Refining a nanobody against a putative gamma-glutamylcyclotransferase

The target is a putative gamma-glutamylcyclotransferase from Acetobacteraceae: MRVFLYGTLLDPRVLAARAGRHGLRGVPAILPGWRRVALRGQPYPTLLRARCHSVHGLVVTLAGAPLRRLHAYEGAAYRLRPVRLRLSRGRLAALAWIAHPALAAAGSPWRTLP

The starting nanobody, numbered sequentially along its chain, is: EVQLVESGGGLVQPGGSLTLSCAASGSDFSINNMAWYRQAPGKKRELVAGINSLGSINYADSVKGRFTISRDNAKNSVYLQMNSLRAEDTAVYYCAVFGGFGSGILHWGQGTLVTVSS

In silico complex, binder last:
């Protein structure tokens, strides 16, 4: 299962610790037509549809126990939703953890570091 | 096991400033996502500011422009600079390690009291 990471799991040390597995390698990917925002009252991100915006992140392949651990880490407020990514060599279908839009703080961008 | 110890709380007049510190021990601090929460008497604990392991920062609307969160991975510490303090900022302030939304707060400190009073 291919999963697009755009939040705290972009840190490879966080990813390894929360997945319970070292050596998970992400490939750079872009999600067009979305923007990354904060959740209301929480320090976590989600995605909202937004024309003319893109989100930079990583795509990883996950299965079994690592996937279950990361699903628990993201929690029940997030659902895995189908997304279409751009990579350097084409397009890729994947999933992303996305919270319900009503939980989003639409006026509060969530930015990755420089 | 992570242990978090807050310091820097106290009594301050409206318009004053305080710096809170949180020292972490027991785990690799550099991978931790850190936050400050506060709880006023009779109210629910609320997010004040968060800073993730990549240094990305979020603030509650009520503190934007007045409070600054920062971290120092070499000292295993996170800080909250509080300026232009108001009576409604009176609360116990808690340092926390946060995970994903479903994991919530993984670890809480014991808290430090900030009282803003004339």
């Amino acid at each position: 299962m291919r999963v697009f990471l755009y939040g705290t799991l972009l840190d490879p040390r966080v990813l390894a610790a929360r997945a319970g597995r070292h050596g998970l390698r992400g490939v750079p990917a872009i999600l067009p037509g979305w923007r990354r925002v904060a959740l209301r009252g929480q320090p976590y991100p989600t995605l909202l549809r937004a024309r003319c915006h893109s989100v930079h992140g990583l795509v990883v392949t996950l299965a079994g126990a690592p996937l279950r651990r990361l699903h628990a880490y993201e929690g029940a407020a997030y659902r895995l939703r189908p997304v279409r990514l751009r990579l350097s060599r084409g397009r890729l279908a994947a999933l992303a953890w996305i919270a319900h839009p009503a939980l989003a703080a639409a006026g509060s961008p969530w930015r990755t570091l420089p | 096991e992570v242990q978090l110890v807050e310091s820097g709380g106290g009594l301050v007049q409206p318009g004053g400033s305080l710096t809170l510190s949180c020292a972490a021990s027991g785990s690799d601090f550099s991978i931790n996502n850190m936050a400050w929460y506060r709880q006023a008497p009779g109210k629910k604990r609320e997010l004040v500011a968060g800073i993730n392991s990549l240094g990305s920062i979020n603030y509650a609307d009520s503190v934007k422009g007045r409070f600054t969160i920062s971290r120092d991975n070499a000292k295993n510490s996170v800080y909250l600079q509080m300026n232009s303090l108001r009576a409604e900022d009176t609360a116990v302030y808690y340092c926390a390690v946060f995970g994903g939304f479903g994991s919530g707060i993984l670890h809480w400190g014991q808290g430090t009291l900030v009282t803003v009073s004339s």

Nothing here has been measured in a laboratory, and every structure and effect on binding is a computer prediction.

The first design makes the swap Gly100Ile in the binder's CDR3 loop, and it is expected to reduce affinity. Gly100 uses its backbone to hydrogen bond with the target's Tyr44 and with the backbone of target Tyr73. With isoleucine there, the binder cannot be placed reliably on the target, so the new contacts are unknown. A backbone lying this close may leave little room for a side chain.

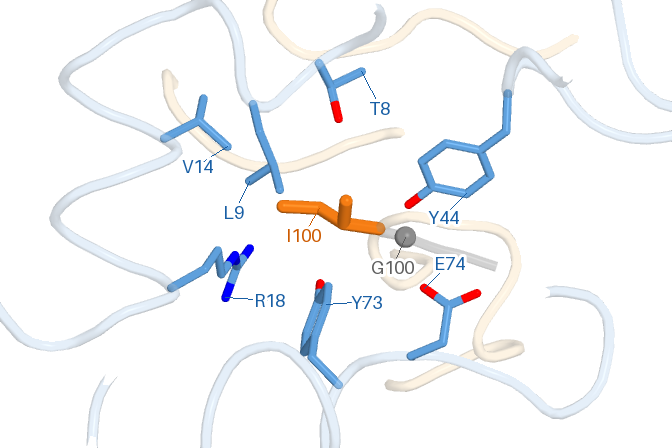
Gly100Ile, with the old residue in gray, the new side chain in orange and target residues, including Tyr44, Tyr73 and Glu74, in blue. The close-ups each come from a single predicted structure, whose polar contacts are dashed; the text goes by what most predictions agree on, which may be fewer bonds.

Again from the starting sequence, Phe101Trp enlarges the next CDR3 residue and underperforms in silico. Phe101 rests against target Gln42, Tyr44, Ala77 and Tyr78, while its backbone bonds to that of target Glu74. The tryptophan variant has no dependable bound structure, which suggests that being aromatic is not enough and that the ring's dimensions matter.

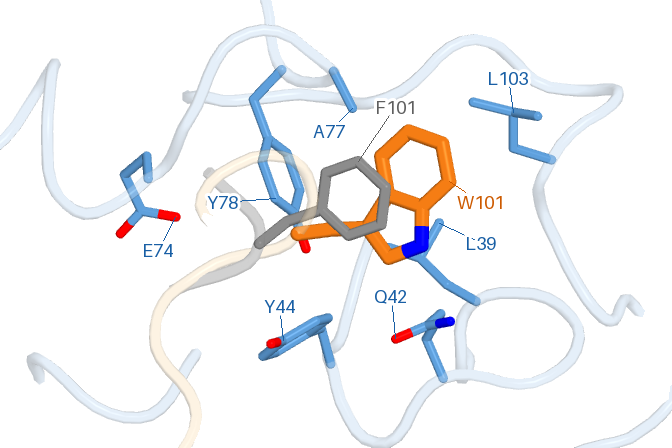
Phe101Trp among target Leu39, Gln42, Tyr44, Ala77 and Tyr78.

Gly100Lys brings a predicted loss against the starting design. Lysine is long, flexible and positively charged, and the complex becomes too uncertain to tell whether glycine's backbone bonds to target Tyr44 and Tyr73 survive. Since isoleucine also fares poorly, crowding or a change in loop shape is a likelier cause than charge alone.

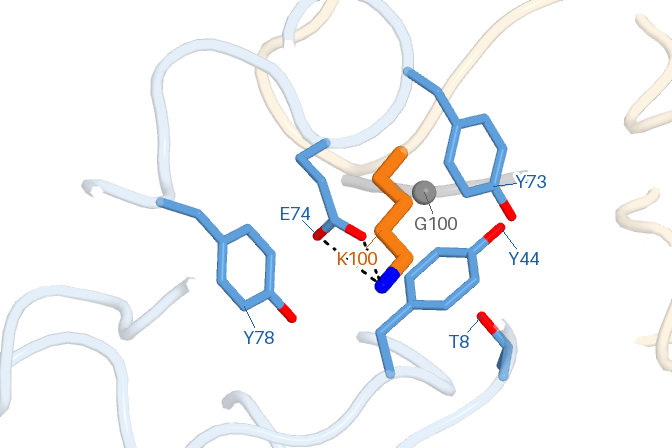
Gly100Lys beside target Thr8, Tyr44, Tyr73 and Glu74.

In CDR1, Ile31Asp is expected to reduce affinity. The binder's Ile31 lies against target Arg13, and although an aspartate could in principle form a salt bridge there, no trustworthy arrangement emerges. Arginine also has a hydrocarbon stem, and nonpolar contact with it may be what the isoleucine supplies.

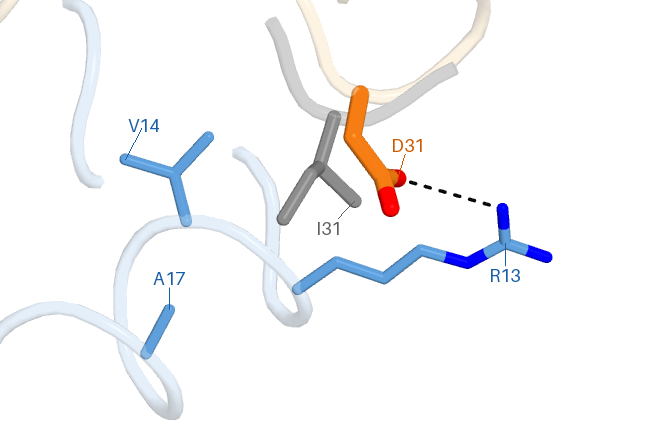
Ile31Asp near target Arg13, Val14 and Ala17.

The next design carries Phe98Asp in CDR3 and underperforms the starting nanobody in silico. Phe98 sits against target Pro43 and Tyr44, whose rings are natural partners for an aromatic side chain. Where the aspartate would sit is unclear, but a short, charged group probably covers this surface poorly and is costly to remove from water.

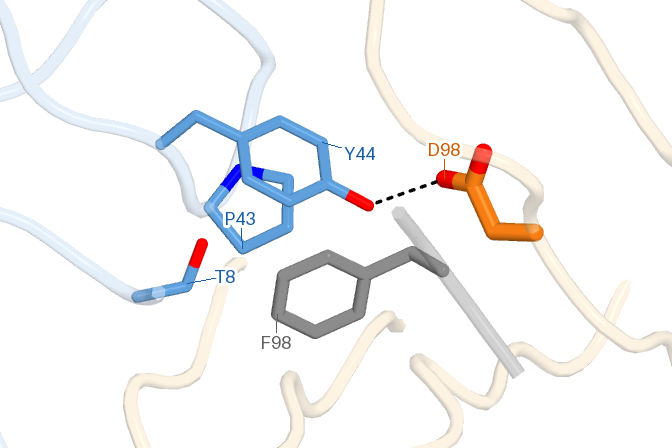
Phe98Asp with target Thr8, Pro43 and Tyr44.

With Gly102Asp, also in CDR3, the result is a predicted loss. Gly102 makes a main-chain hydrogen bond with the backbone of target Glu74, whereas the variant cannot be positioned with confidence. Aspartate might be repelled by that glutamate, or it might resist a bend that glycine adopts easily.

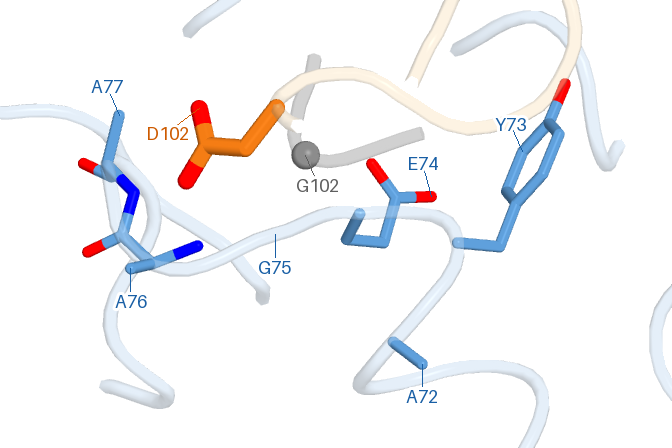
Gly102Asp, with the variant laid onto the earlier design's pose, beside target Tyr73, Glu74 and Gly75.

Gly99Met puts a long nonpolar side chain into CDR3 and is expected to reduce affinity. The original glycine hydrogen bonds through its backbone to target Tyr44. No reliable contacts can be assigned to the methionine, whose bulk may push the loop out of place. The starting sequence remains the best design so far.

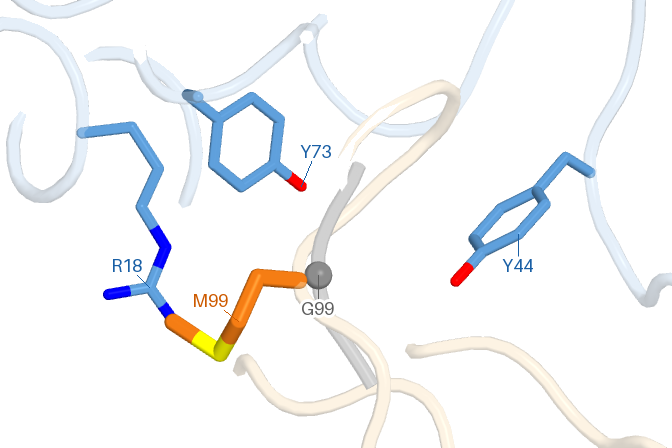
Gly99Met near target Arg18, Tyr44 and Tyr73.

Further along CDR3, Ser103Phe leaves predicted affinity about unchanged. The serine only grazes target Ala72 and Tyr73, while the phenylalanine lies on target Gly75 and forms a backbone bond with target Glu74. Elsewhere, binder Tyr37 gains a hydrogen bond to target Gln42, the backbone of binder Gly100 gains one to target Tyr73, and binder Phe101 trades target Gln42 for Tyr6. However, binder Gly99 and Gly100 lose their bonds to target Tyr44. The gains and losses appear to cancel, and the swap is not kept.

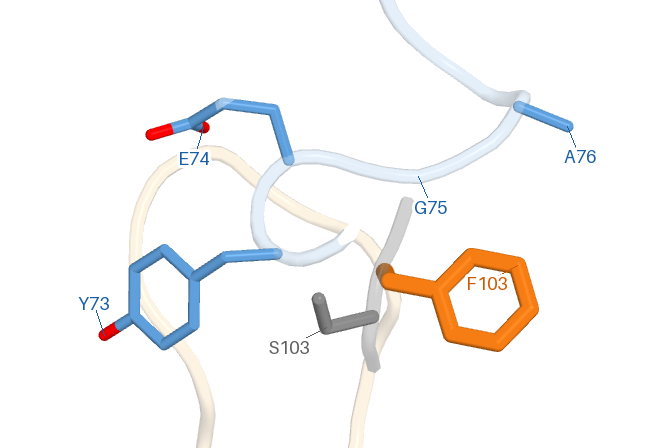
Ser103Phe, with the old binder laid onto the new pose, beside target Tyr73, Glu74, Gly75 and Ala76.

Phe101Arg underperforms the starting design in silico. It replaces the ring that nestles among target Gln42, Tyr44, Ala77 and Tyr78 with a flexible, charged chain, and the binding geometry becomes uncertain. Arginine can pair favorably with tyrosine rings, but this result and the tryptophan one point to a site suited to phenylalanine's particular shape.

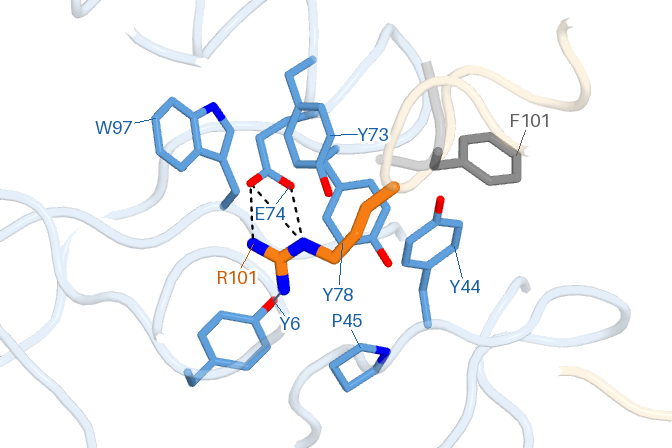
Phe101Arg among target Tyr6, Tyr44, Tyr73, Glu74 and Tyr78.

In CDR2, Ser56Phe is expected to enhance affinity greatly. The serine hydrogen bonds to the backbone of target Arg111. Phenylalanine gives up that bond and instead fits against target Leu10, Arg36, Trp110, Arg111 and Thr112, where leucine, tryptophan and the arginine stems can offer a ring plenty of nonpolar surface.

Its neighbors also engage. Binder Ile57 gains a backbone-to-backbone bond with target Arg111 and contact with target Leu113, and binder Asn58 meets target Ala38, although binder Gly99 loses its bond to target Tyr44. The ring plausibly seats this whole stretch of CDR2 more closely. Ser56Phe is carried forward in the best design so far.

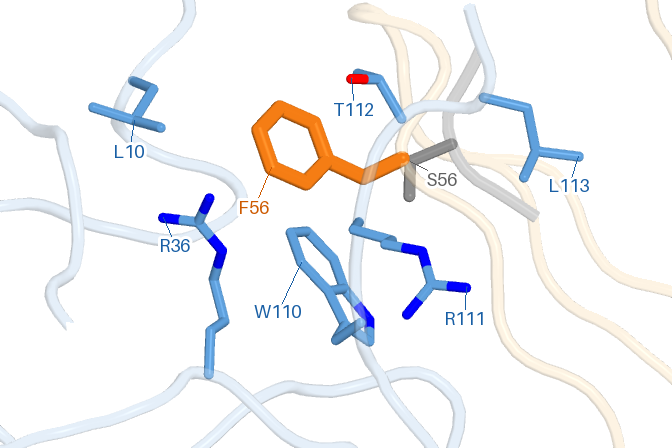
Ser56Phe among target Leu10, Arg36, Trp110, Arg111, Thr112 and Leu113.

Added to that design, the CDR1 swap Asn33Tyr produces a large predicted loss. Asn33 makes only glancing contact with target Thr8 and Tyr73 at this stage, yet the tyrosine variant yields no credible complex. Light contact need not mean spare room, and the ring may crowd either the target or the binder's own loops.

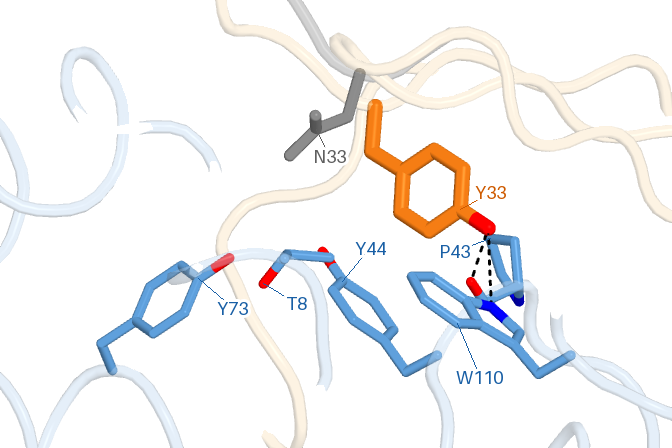
Asn33Tyr near target Thr8, Pro43, Tyr44, Tyr73 and Trp110.

Phe101Val underperforms the best design so far by a wide margin in silico. In that design, Phe101 touches target Leu39, Gln42, Tyr44, Ala77 and Tyr78, and its backbone bonds to that of target Tyr73. Valine's placement is unresolved, but it is probably too short to span these residues. Larger, charged and smaller replacements have now all fallen short of phenylalanine.

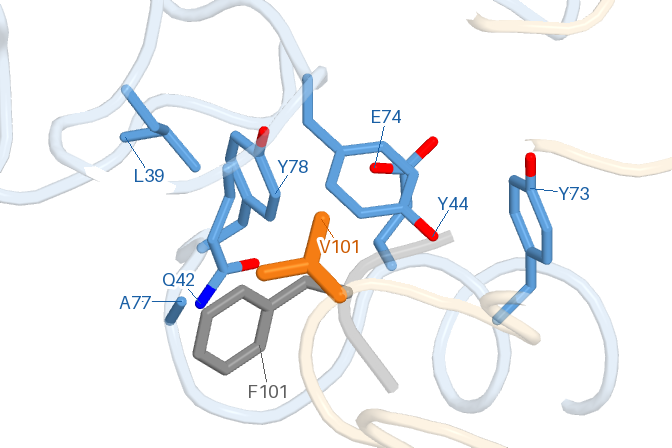
Phe101Val among target Leu39, Gln42, Tyr44, Ala77 and Tyr78.

Back in CDR2, Leu54Trp is expected to reduce affinity sharply. The leucine lies against target Leu10 and Asp11, and with tryptophan the model settles on no convincing binding mode. The broad, rigid indole may not fit where a smaller aliphatic side chain does, even though both are hydrophobic.

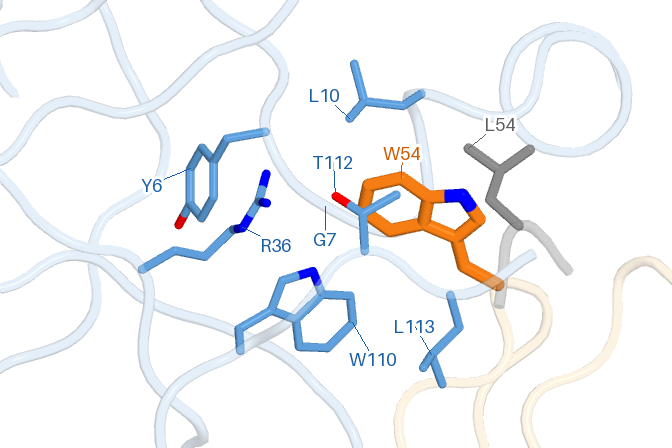
Leu54Trp near target Tyr6, Leu10, Arg36 and Trp110.

Gly100Ala adds just a methyl group to CDR3, and the predicted loss is large. In the best design so far, the backbone of Gly100 still bonds to target Tyr44, but alanine leaves the complex ill defined, as isoleucine and lysine do. The position seems to need glycine itself, for its small size or for the backbone angles it permits.

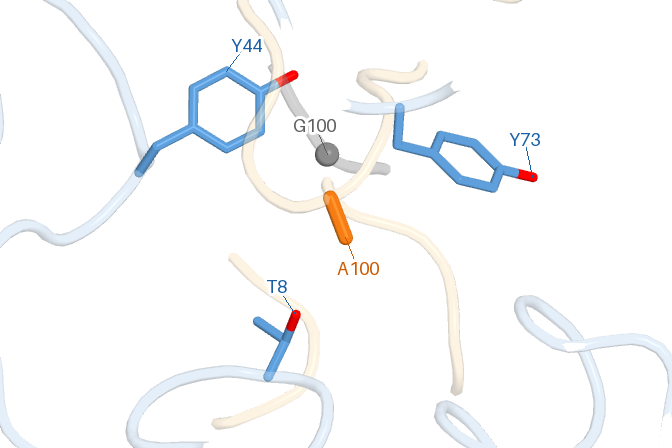
Gly100Ala beside target Thr8, Tyr44 and Tyr73.

Phe98Tyr adds a hydroxyl to a CDR3 ring and strongly outperforms the best design so far in silico. Tyrosine rests on target Pro43 and Tyr44 just as phenylalanine does, and the only other difference is that binder Gly100 loses its backbone bond to target Tyr44. These contacts do not explain the gain. Unlike aspartate, though, tyrosine preserves the ring that this patch appears to favor. The swap is kept alongside Ser56Phe.

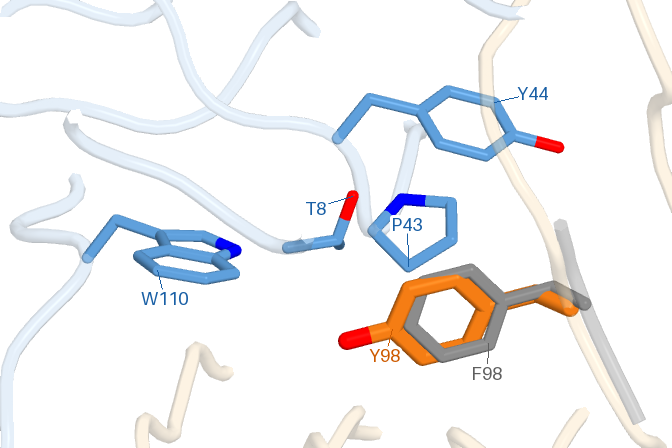
Phe98Tyr with target Thr8, Pro43, Tyr44 and Trp110.

On this new background, Phe56Leu is expected to reduce affinity substantially. Leucine still reaches target Trp110 and Thr112 but no longer Leu10, Arg36 or Arg111. Nearby, binder Asn52 parts from target Trp110, binder Asn58 from target Ala38, and binder Ile57 loses its backbone bond with target Arg111. New hydrogen bonds from binder Lys64 and Gly100 to target Ser108 and Tyr44, respectively, and contact between binder Phe101 and target Gln42, do not compensate. Leucine apparently fills too little of the site to hold CDR2 in place.

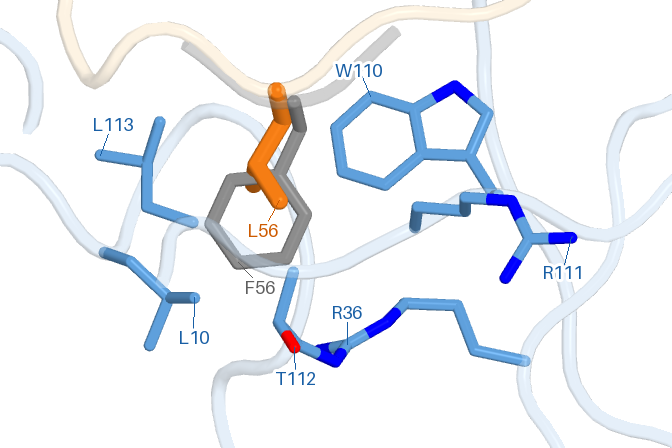
Phe56Leu among target Leu10, Arg36, Trp110, Arg111 and Thr112.

Phe56Trp, a larger ring at the same position, gives a steep predicted loss. Tryptophan retains target Leu10, Arg36, Trp110 and Thr112 but stops packing against Arg111. Binder Asn52 and Asn58 again separate from target Trp110 and Ala38, and binder Lys64 loses its bond to the backbone of target Gly107. Binder Gly100 and Phe101 regain target Tyr44 and Gln42, as they do with leucine. The extra bulk may shift the surrounding residues, so that phenylalanine is the closer fit, and it stays.

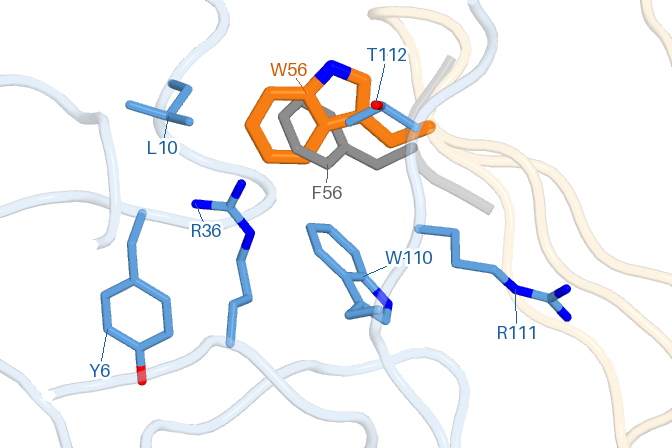
Phe56Trp among target Tyr6, Leu10, Arg36, Trp110, Arg111 and Thr112.

Next door in CDR2, Ile57Trp underperforms in silico. The backbone bond with target Arg111 persists, but the side chain leaves target Leu113 and lies on Arg111 instead. Binder Lys64 and Gly100 gain hydrogen bonds to target Ser108 and Tyr44. The aliphatic contact between isoleucine and leucine may be worth more than these additions, and the swap is dropped.

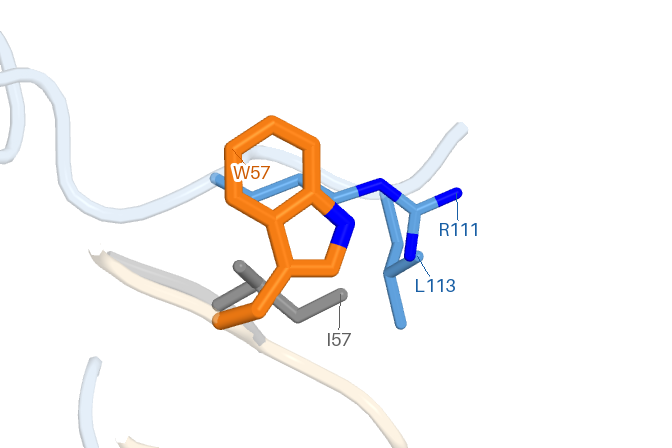
Ile57Trp beside target Arg111 and Leu113.

The best design overall combines Ser56Phe and Phe98Tyr. It has a confidently modelled interface and a large predicted gain over the start, and its sequence is: EVQLVESGGGLVQPGGSLTLSCAASGSDFSINNMAWYRQAPGKKRELVAGINSLGFINYADSVKGRFTISRDNAKNSVYLQMNSLRAEDTAVYYCAVYGGFGSGILHWGQGTLVTVSS

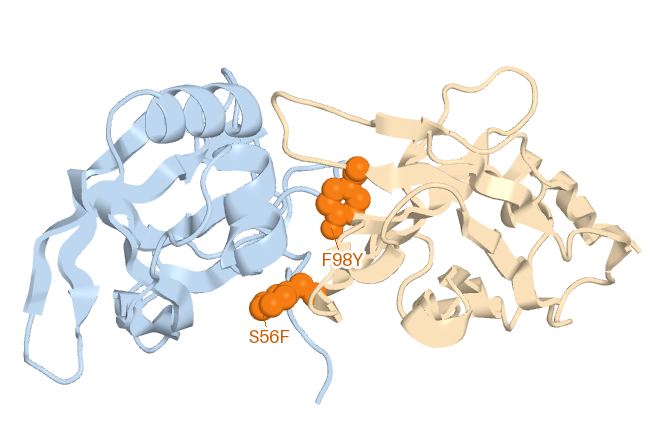
The whole final complex, with the target in pale blue, the binder in pale orange and the side chains from Ser56Phe and Phe98Tyr as orange spheres.

For this target, the predictions favor aromatic rings of well-matched size at binder positions 56, 98 and 101. Position 56 does best with phenylalanine, set against target Leu10, Arg36 and Trp110 through Thr112, while serine, leucine and tryptophan are all far behind. Position 98 favors a ring on target Pro43 and Tyr44, with tyrosine ahead of phenylalanine. Position 101 favors phenylalanine over tryptophan, arginine or valine for the surface formed by target Leu39, Tyr44, Ala77 and Tyr78.

Around these rings, the predictions favor keeping medium-sized aliphatic side chains: binder Ile31 on target Arg13, binder Leu54 on target Leu10 and Asp11, and binder Ile57 on target Leu113. They also favor glycine at binder positions 99, 100 and 102. In the final complex, Gly102 bonds to the backbones of target Tyr73 and Glu74, while Gly99 and Gly100 may serve mainly to shape the loop. Binder Ser30, Ser53, Asn58, Asp61 and Lys64 supply further hydrogen bonds, and binder Leu47 and Asn52 add packing, though their preferences are untested.

The changes to avoid, by these predictions, are side chains on those CDR3 glycines, charges in place of nonpolar contacts, and bulky aromatics at binder positions 33, 54 and 57. An added hydrogen bond is a poor guide by itself, since the one from binder Gly100 to target Tyr44 disappears in the best design and returns in variants expected to bind more weakly.